A binder at this site has to cover greasy side chains on a helix, meet the polar backbone of a neighbouring strand, and accommodate charged groups around the rim. The target is L-threonylcarbamoyladenylate synthase from Micromonosporaceae, possibly a single domain of it, and the binder is a 69-residue minibinder. All structures and outcomes here are computed rather than measured, with binding changes reflecting how a structure prediction model rates each interface.

Target sequence: MKLIRPDELPLAIEALEAGELVVVPTRRWYMICANACDHVACARIYAGKGRPRSKSLAYILPSLGAADERFIMTPAAIQLASDFWPGDLAMILRWRDSEYAEQHLSVGVPNALVTLDSGLLGQLAGRSRVPIVATTANLSDPSKAFGPADHSSRG

Starting binder: QELSSKDHHMLIDEPLSKKTLRRILKILENFNDENSKKIRKRIRKILKEHEDDDDDDEEYEIVVEDDDQ

Backbone model:
């Protein structure tokens, strides 16, 4: 797992495509990211965090246009996206093609948790050739449990 | 079994400030679908529960449970 600086985006993209997990800082939290198509990589997120499989990973949109292309955007969702995206709002949205999502992605179906990030995570998603899922890494609070390989190689 | 709640507009894991919650509430006042109503009700509850807090930058999570569970 690799913590990514802003000038390392091309390396992060290569790592995700190779099945590695990357850690990306956001405004308040570090996010563990994986290629959504890589079920082994995504399973490592769940195992590393002890996250229950019932809690899906967030789907990080590559662009605002992809929201309408991939998800059913109700009038309310359109207005919220217009006011908050890119930004810190995540919405649960229904896939237009939930069978594709179920077969090929490690995401919630028929609904996914969706956001369009304004920072480095958003740039990662926008430049990557693979879809990105992410969840919080708890790096800022030592009282929260992290997976054993997540942020410490000390042993 | 159920279709896993088709039209949820749920804010998760990302805490939101009272300022942002008020903006969402204002936007959703223009929409009367069931999910918009549920989100508004939850936001109003959060804002009422914390109305005595004078830190508008303090952030709150919105969790709208699927009542169809």
């Amino acid at each position: 797992m690799k913590l990514i600086r802003p000038d390392e985006l091309p390396l992060a993209i290569e790592a995700l495509e190779a099945g590695e997990l990357v850690v990306v800082p956001t405004r308040r939290w570090y996010m563990i990211c994986a290629n959504a198509c890589d079920h082994v990589a995504c399973a490592r997120i769940y195992a590393g965090k002890g996250r229950p499989r019932s809690k899906s990973l967030a789907y990080i949109l590559p662009s605002l246009g992809a929201a309408d292309e991939r998800f059913i955007m109700t009038p309310a969702a359109i207005q919220l996206a217009s006011d908050f995206w890119p930004g810190d709002l995540a919405m649960i949205l229904r896939w237009r093609d939930s069978e594709y999502a179920e077969q090929h992605l490690s995401v919630g179906v028929p609904n996914a948790l969706v956001t369009l990030d304004s920072g480095l995570l958003g740039q990662l998603a926008g430049r990557s050739r693979v879809p990105i899922v992410a969840t919080t890494a708890n790096l800022s609070d030592p009282s929260k449990a992290f997976g054993p390989a997540d942020h410490s190689s000390r042993g | 079994q159920e279709l896993s709640s088709k039209d949820h507009h749920m804010l998760i894991d990302e805490p939101l400030s009272k300022k942002t919650l008020r903006r969402i509430l204002k936007i959703l006042e223009n929409f009367n679908d069931e999910n918009s109503k549920k989100i508004r009700k939850r936001i109003r509850k959060i804002l009422k529960e914390h109305e005595d807090d004078d830190d508008d930058d303090e952030e709150y999570e919105i969790v709208v449970e699927d009542d169809d569970q």

The starting binder lays its first helix against the target's Leu80 and Phe84, while a loop and strand run from near the target's Ile92 to its Arg28. Each variant is built on the running best, initially this design.

## Variant 1: D13A

Binder Asp13, in the first strand, has no consistent contact with the target. It would seem that D13A leaves predicted affinity about where it was, and the running best stands.

Ala13 grazes the target's Ala90, the binder shifts, and its Arg23 loses a hydrogen bond to the backbone of target Asp83. In this setting the aspartate appears dispensable.

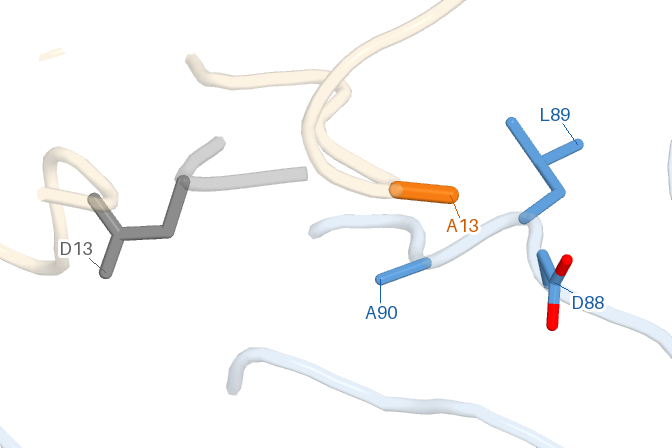
D13A near target Asp88, Leu89 and Ala90, with the old binder laid onto the new pose, the old side chain gray, the new one orange and target residues blue. Here and below, any dashes link polar atoms that lie close in one sampled model; a bond that most other predictions lack is treated as absent in the text.

## Variant 2: M10R+I24M

Binder Met10, in the loop, rests on target Ile92 and shares a backbone hydrogen bond with it. Binder Ile24, in the helix, lies against target Leu80 and Phe84. Should M10R+I24M be adopted, the target is predicted to be held far more weakly, so it is dropped.

The model cannot place this binder reliably. A charge in place of a greasy contact could be responsible, as could a more flexible side chain at 24, but the swaps are not separated.

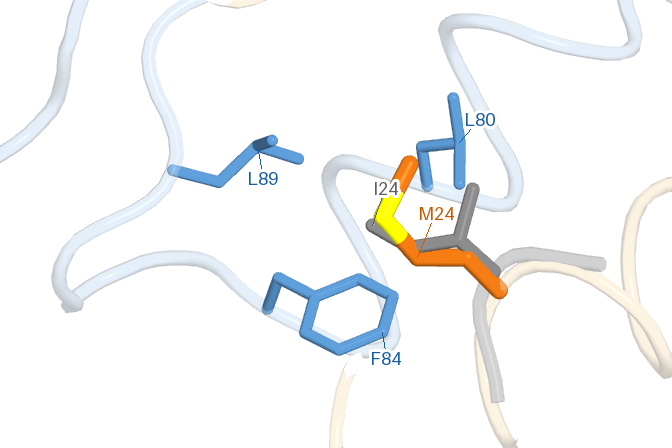
I24M with target Leu80, Phe84 and Leu89.

## Variant 3: L11Y

Binder Leu11, in the strand, only brushes target Ala90. Judged against the running best, the L11Y variant's predicted hold on the target is looser, and it is not kept.

Tyr11 makes glancing contact with target Ala90, Met91 and Ile92. Binder Asp13 reaches target Leu113, but binder Glu14 loses its salt bridge to target Arg28. The bulky ring may unsettle the strand without finding a pocket.

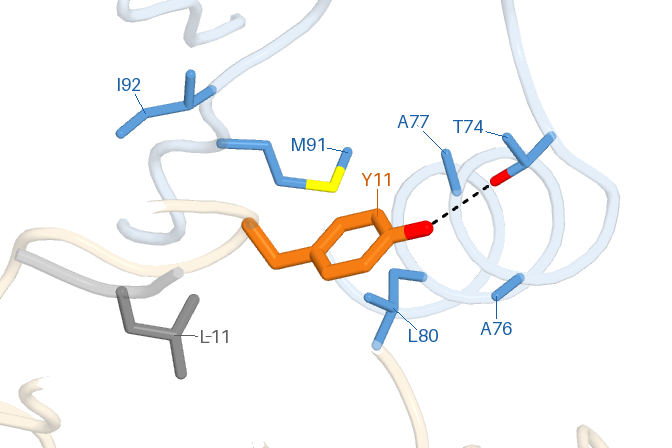
L11Y with target Thr74, Ala76, Ala77, Leu80, Met91 and Ile92, the old binder laid onto the new pose.

## Variant 4: L11P+R23Q

Binder Leu11 grazes target Ala90, while binder Arg23, in the helix, leans on target Phe84 and hydrogen-bonds to the Asp83 backbone. With L11P+R23Q, this binder is predicted to grip the target far worse, and both swaps are discarded.

No dependable pose emerges. Proline lacks a backbone NH and suits strands poorly, making it a plausible cause, though R23Q may contribute.

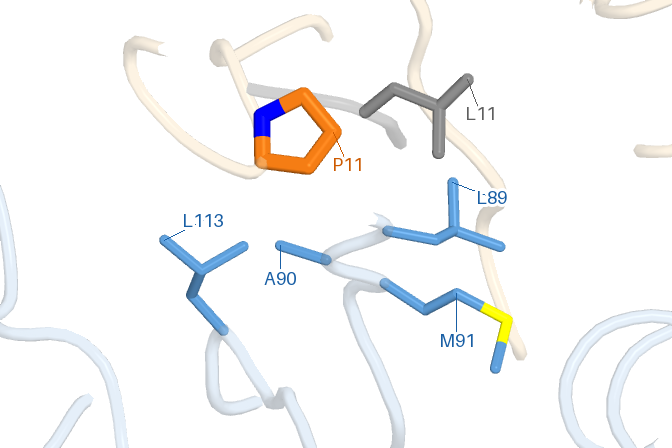
L11P with target Leu89, Ala90, Met91 and Leu113, the variant laid onto the earlier design's pose.

## Variant 5: P15W+I27R

Binder Pro15, in the strand, touches target Trp29 and hydrogen-bonds through its backbone to Arg28. Binder Ile27, in the helix, contacts target Gln79, Leu80 and Asp83. As for P15W+I27R, the binder ends up with about the same predicted binding, leaving the running best unchanged.

Trp15 preserves both of proline's interactions. Arg27 gives up Gln79 and Leu80 but forms a salt bridge with Asp83, perhaps an even trade of packing for charge pairing.

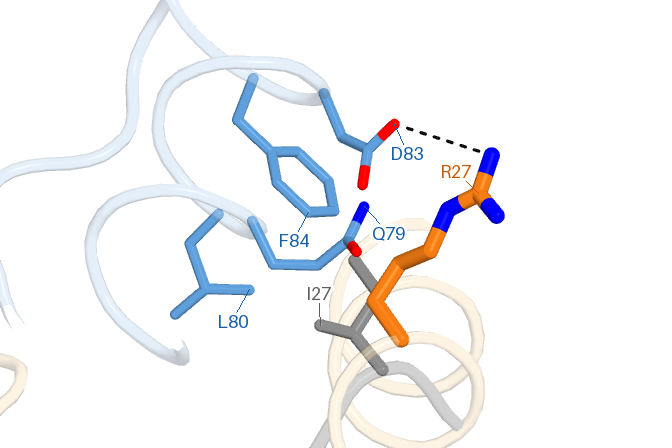
I27R with target Gln79, Leu80, Asp83 and Phe84.

## Variant 6: R23K

Binder Arg23 contacts target Phe84 and the Asp83 backbone. Predicted binding after R23K remains comparable, and arginine stays.

Lys23 still lies against Phe84 but makes no hydrogen bond to Asp83. That bond seems to add little, and either side chain's hydrocarbon stem can cover the ring.

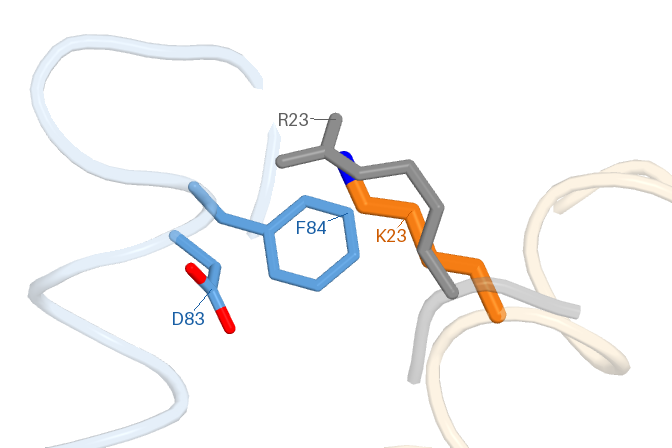
R23K with target Asp83 and Phe84.

## Variant 7: M10A+I24R

Binder Met10 meets target Ile92, and binder Ile24 covers target Leu80 and Phe84. It would seem that M10A+I24R leaves predicted affinity far lower, so neither swap is retained.

The binder's placement becomes uncertain. Alanine removes most of one hydrophobic side chain, and arginine brings charge to a greasy patch. Together with variant 2, this suggests that at least one of the original residues matters greatly, without showing which.

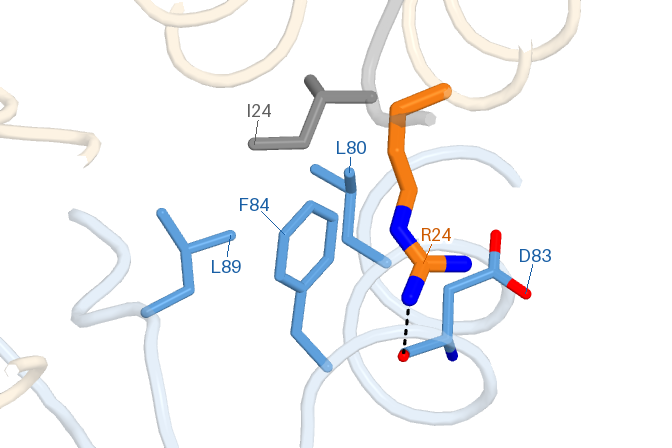
I24R with target Leu80, Asp83, Phe84 and Leu89.

## Variant 8: H8S+L11G

Binder His8, in the loop, has no lasting target contact, and binder Leu11 just reaches target Ala90. Should H8S+L11G be adopted, the target is expected to be held more tightly. This becomes the running best.

Ser8 lightly touches target Thr74, and Gly11 forms a backbone-to-backbone hydrogen bond with target Ile92. Glycine's small size and flexibility may let the strands pair more closely, which would fit the results with tyrosine and proline. The credit cannot be divided between the swaps.

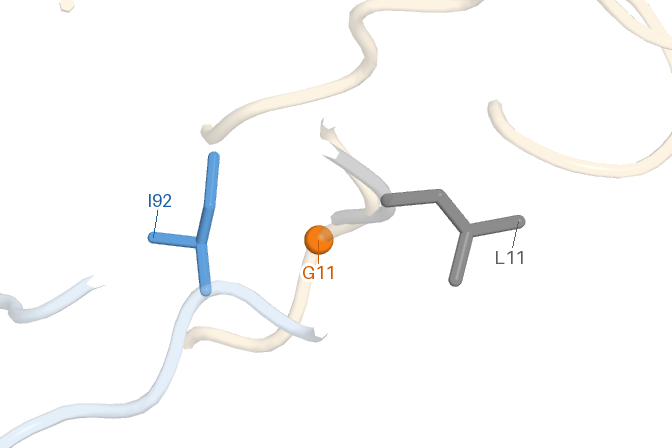
L11G beside target Ile92, the old binder laid onto the new pose.

## Variant 9: P15R

Binder Pro15 sits against target Trp29, its backbone bonded to target Arg28. Judged against the running best, the P15R variant's modelled hold is firmer, and it is carried forward alongside H8S+L11G.

Arg15 keeps the backbone bond but no longer rests on Trp29, and binder Glu59 loses its salt bridge to Arg28. These contacts do not explain the gain. Freeing the backbone from proline's ring might help, although tryptophan, tried earlier alongside I27R, brings no clear benefit.

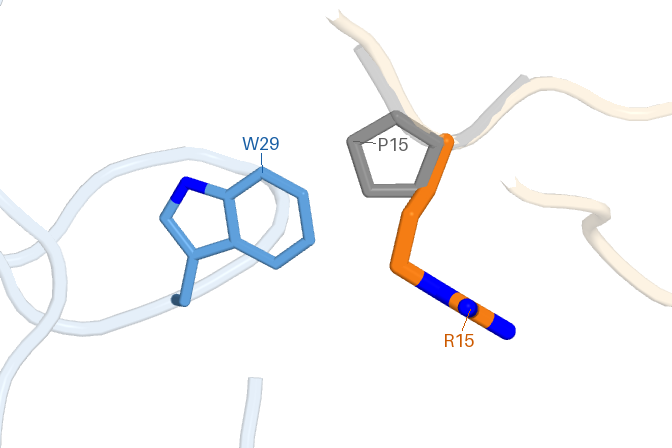
P15R beside target Trp29.

## Variant 10: R23Y+E65K

Binder Arg23 touches target Phe84 and bonds to the Asp83 backbone, while binder Glu65, in a loop, lies against target Ile92. With R23Y+E65K, the predicted grip is about the same, and the pair is not taken up.

Tyr23 contacts both Asp83 and Phe84 and hydrogen-bonds to Asp83. Lys65 still meets Ile92 despite the reversed charge. Both positions seem to need surface contact more than a particular charge.

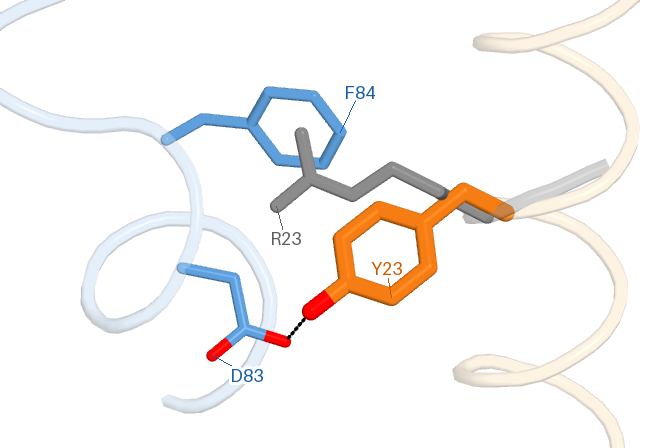
R23Y with target Asp83 and Phe84.

## Variant 11: G11D+D13A

Binder Gly11 pairs with the backbone of target Ile92, and in the running best binder Asp13 lies against that same residue. As for G11D+D13A, the binder ends up binding far worse in the prediction, and it is set aside.

The pose moves. Asp11 contacts target Arg51 and Lys55, forming a salt bridge with Arg51, while Ala13 has no stable partner. Binder Ile27 gains target Phe84, but binder Met10 leaves target Ala76, Ala77 and Leu80. The new charge pair apparently cannot repay the lost strand pairing and hydrophobic burial.

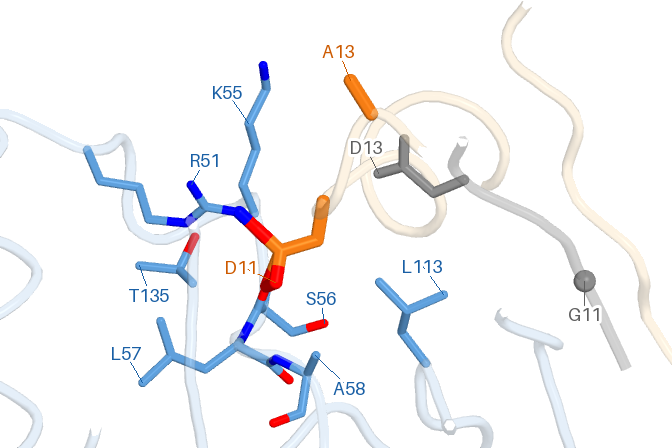
G11D+D13A with target Arg51, Lys55, Ser56, Leu57, Ala58, Leu113 and Thr135, the old binder laid onto the new pose.

## Variant 12: G11D+I27V

Binder Gly11 bonds to target Ile92, and binder Ile27 spans target Gln79, Leu80 and Asp83. Predicted binding after G11D+I27V deteriorates, so the running best is retained.

Asp11 keeps the backbone bond and adds contact with Ile92, while the shorter Val27 loses Asp83. Binder Met10 trades target Ala76 and Met91 for Leu93, and binder Ile12 replaces Glu14 against target Leu89. A side chain at 11 may nudge the strand out of position, though valine's share is unresolved.

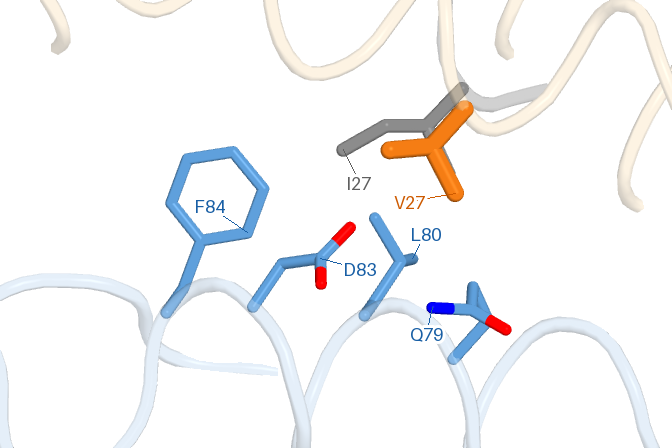
I27V with target Gln79, Leu80, Asp83 and Phe84.

## Variant 13: D7E+D13A

Binder Asp7, in the loop, skims target Ile72 and Arg94, and binder Asp13 rests on target Ile92. It would seem that D7E+D13A leaves computed affinity far lower, and the swaps are dropped.

Glu7 makes the same faint contacts. Ala13 stays on Ile92 and gains a backbone bond to target Ala90, but binder Glu14 loses its hydrogen bond to Ala90 and its contact with Leu89 and Ala90. Displacement of Glu14 may account for part of the loss.

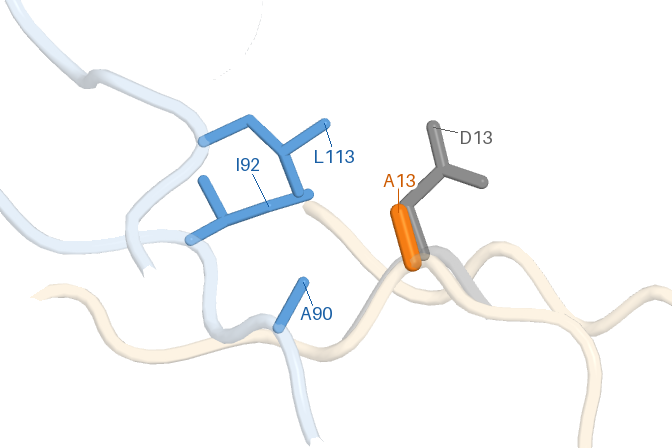
D13A with target Ala90, Ile92 and Leu113.

## Variant 14: K6E+G11D

Binder Lys6, in the loop, brushes target Arg94, and binder Gly11 pairs with target Ile92. Should K6E+G11D be adopted, the target is predicted to be held more weakly, so it is passed over.

Glu6 hydrogen-bonds through its backbone to Arg94, and Asp11 both bonds to and touches Ile92. Binder Met10 again leaves target Ala76, while binder Glu14 loses target Leu89 and its bond to Ala90. Binder Ile12 and Asp13 take up those partners, which suggests a slipped strand.

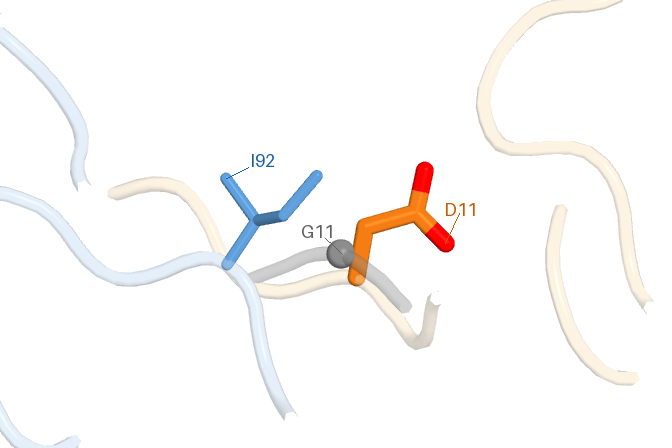
G11D beside target Ile92.

## Variant 15: G11D

Binder Gly11 contributes its backbone hydrogen bond to target Ile92. Judged against the running best, the G11D variant's predicted hold is far looser, and glycine stays.

Asp11 retains the bond and touches Ile92, yet binder Met10 moves from target Ala76 toward Leu93, binder Glu14 leaves target Leu89, and binder Glu65 leaves Ile92. Aspartate alone is thus enough to cause a loss, probably by disturbing the surrounding fit. The contacts do not explain why the loss is smaller alongside I27V or K6E.

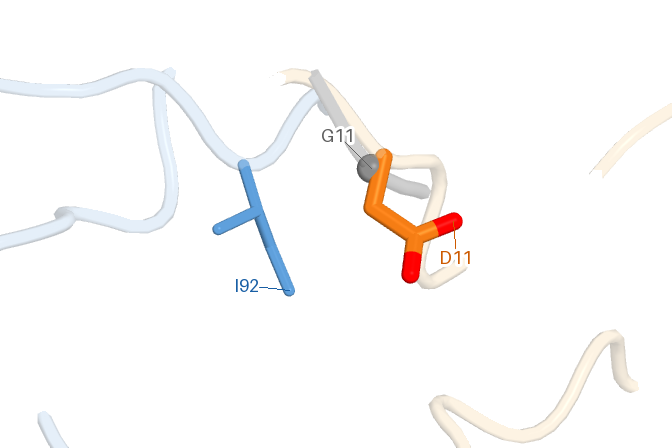
G11D next to target Ile92.

## Variant 16: D13A

Binder Asp13 lies against target Ile92. With D13A, this binder is predicted to grip the target worse, and aspartate is kept.

Ala13 still touches Ile92, but binder Met10 loses target Met91, and binder Glu14 loses target Leu89 and its bond to Ala90. The same swap is neutral in variant 1, where Asp13 has no regular partner, so aspartate may help position the strand only in the newer arrangement. The larger loss in variant 13 hints that D7E has its own cost.

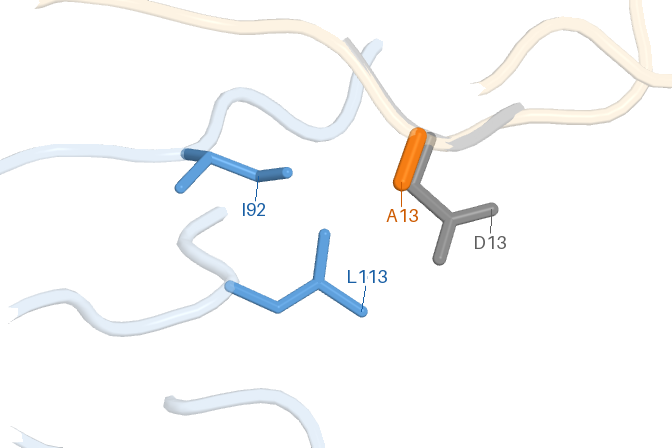
D13A with target Ile92 and Leu113.

## Variant 17: L16N

Binder Leu16, in the strand, makes only light contact with target Arg28, Asp88 and Leu89. As for L16N, the binder ends up with far worse predicted binding, and leucine remains.

Asn16 grazes only Leu89. Binder Glu14 loses Leu89 and its salt bridge to Arg28, and binder His9 leaves target Asn111. Leucine may hold the strand in place through hydrophobic packing that polar asparagine cannot supply.

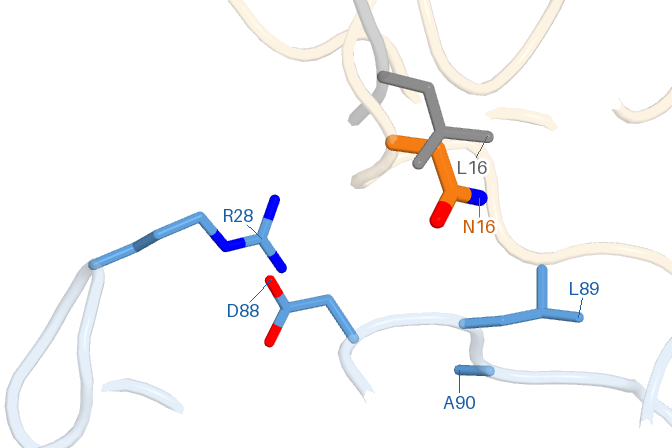
L16N with target Arg28, Asp88, Leu89 and Ala90.

## What this target wants

The best design is variant 9, carrying H8S+L11G+P15R. Its modelled interface is confident, and its predicted binding is far better than the starting binder's.

Final binder: QELSSKDSHMGIDERLSKKTLRRILKILENFNDENSKKIRKRIRKILKEHEDDDDDDEEYEIVVEDDDQ

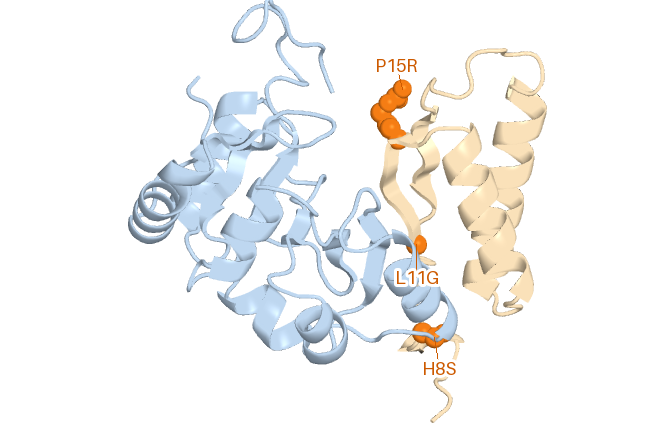
The whole final complex, with the target pale blue, the binder pale orange and side chains that differ from the start as orange spheres.

The predictions favor hydrophobic cover for the target's helical face. Binder Met10 sits among target Ala76, Ala77, Leu80 and Met91, and binder Ile24 covers target Leu80 and Phe84. Changing both together destroys the predicted pose. Binder Thr20, Ile27, Leu28 and Phe31 extend this surface. Position 23 accepts arginine, lysine or tyrosine against target Phe84, and 27 appears to tolerate arginine paired with target Asp83.

Along the binder's strand, the predictions favor Gly11 pairing with target Ile92, Asp13 beside it, and hydrophobic Leu16. They also prefer Arg15 to proline, and the best design has Glu14 reaching target Arg28, Leu89 and Ala90. They argue against bulk, aspartate and probably proline at 11, and against asparagine at 16. An added contact is no guarantee: binder Glu59 regains its salt bridge to target Arg28 in several variants with weaker predicted binding. The model favors designs that keep Met10 and Glu14 seated together.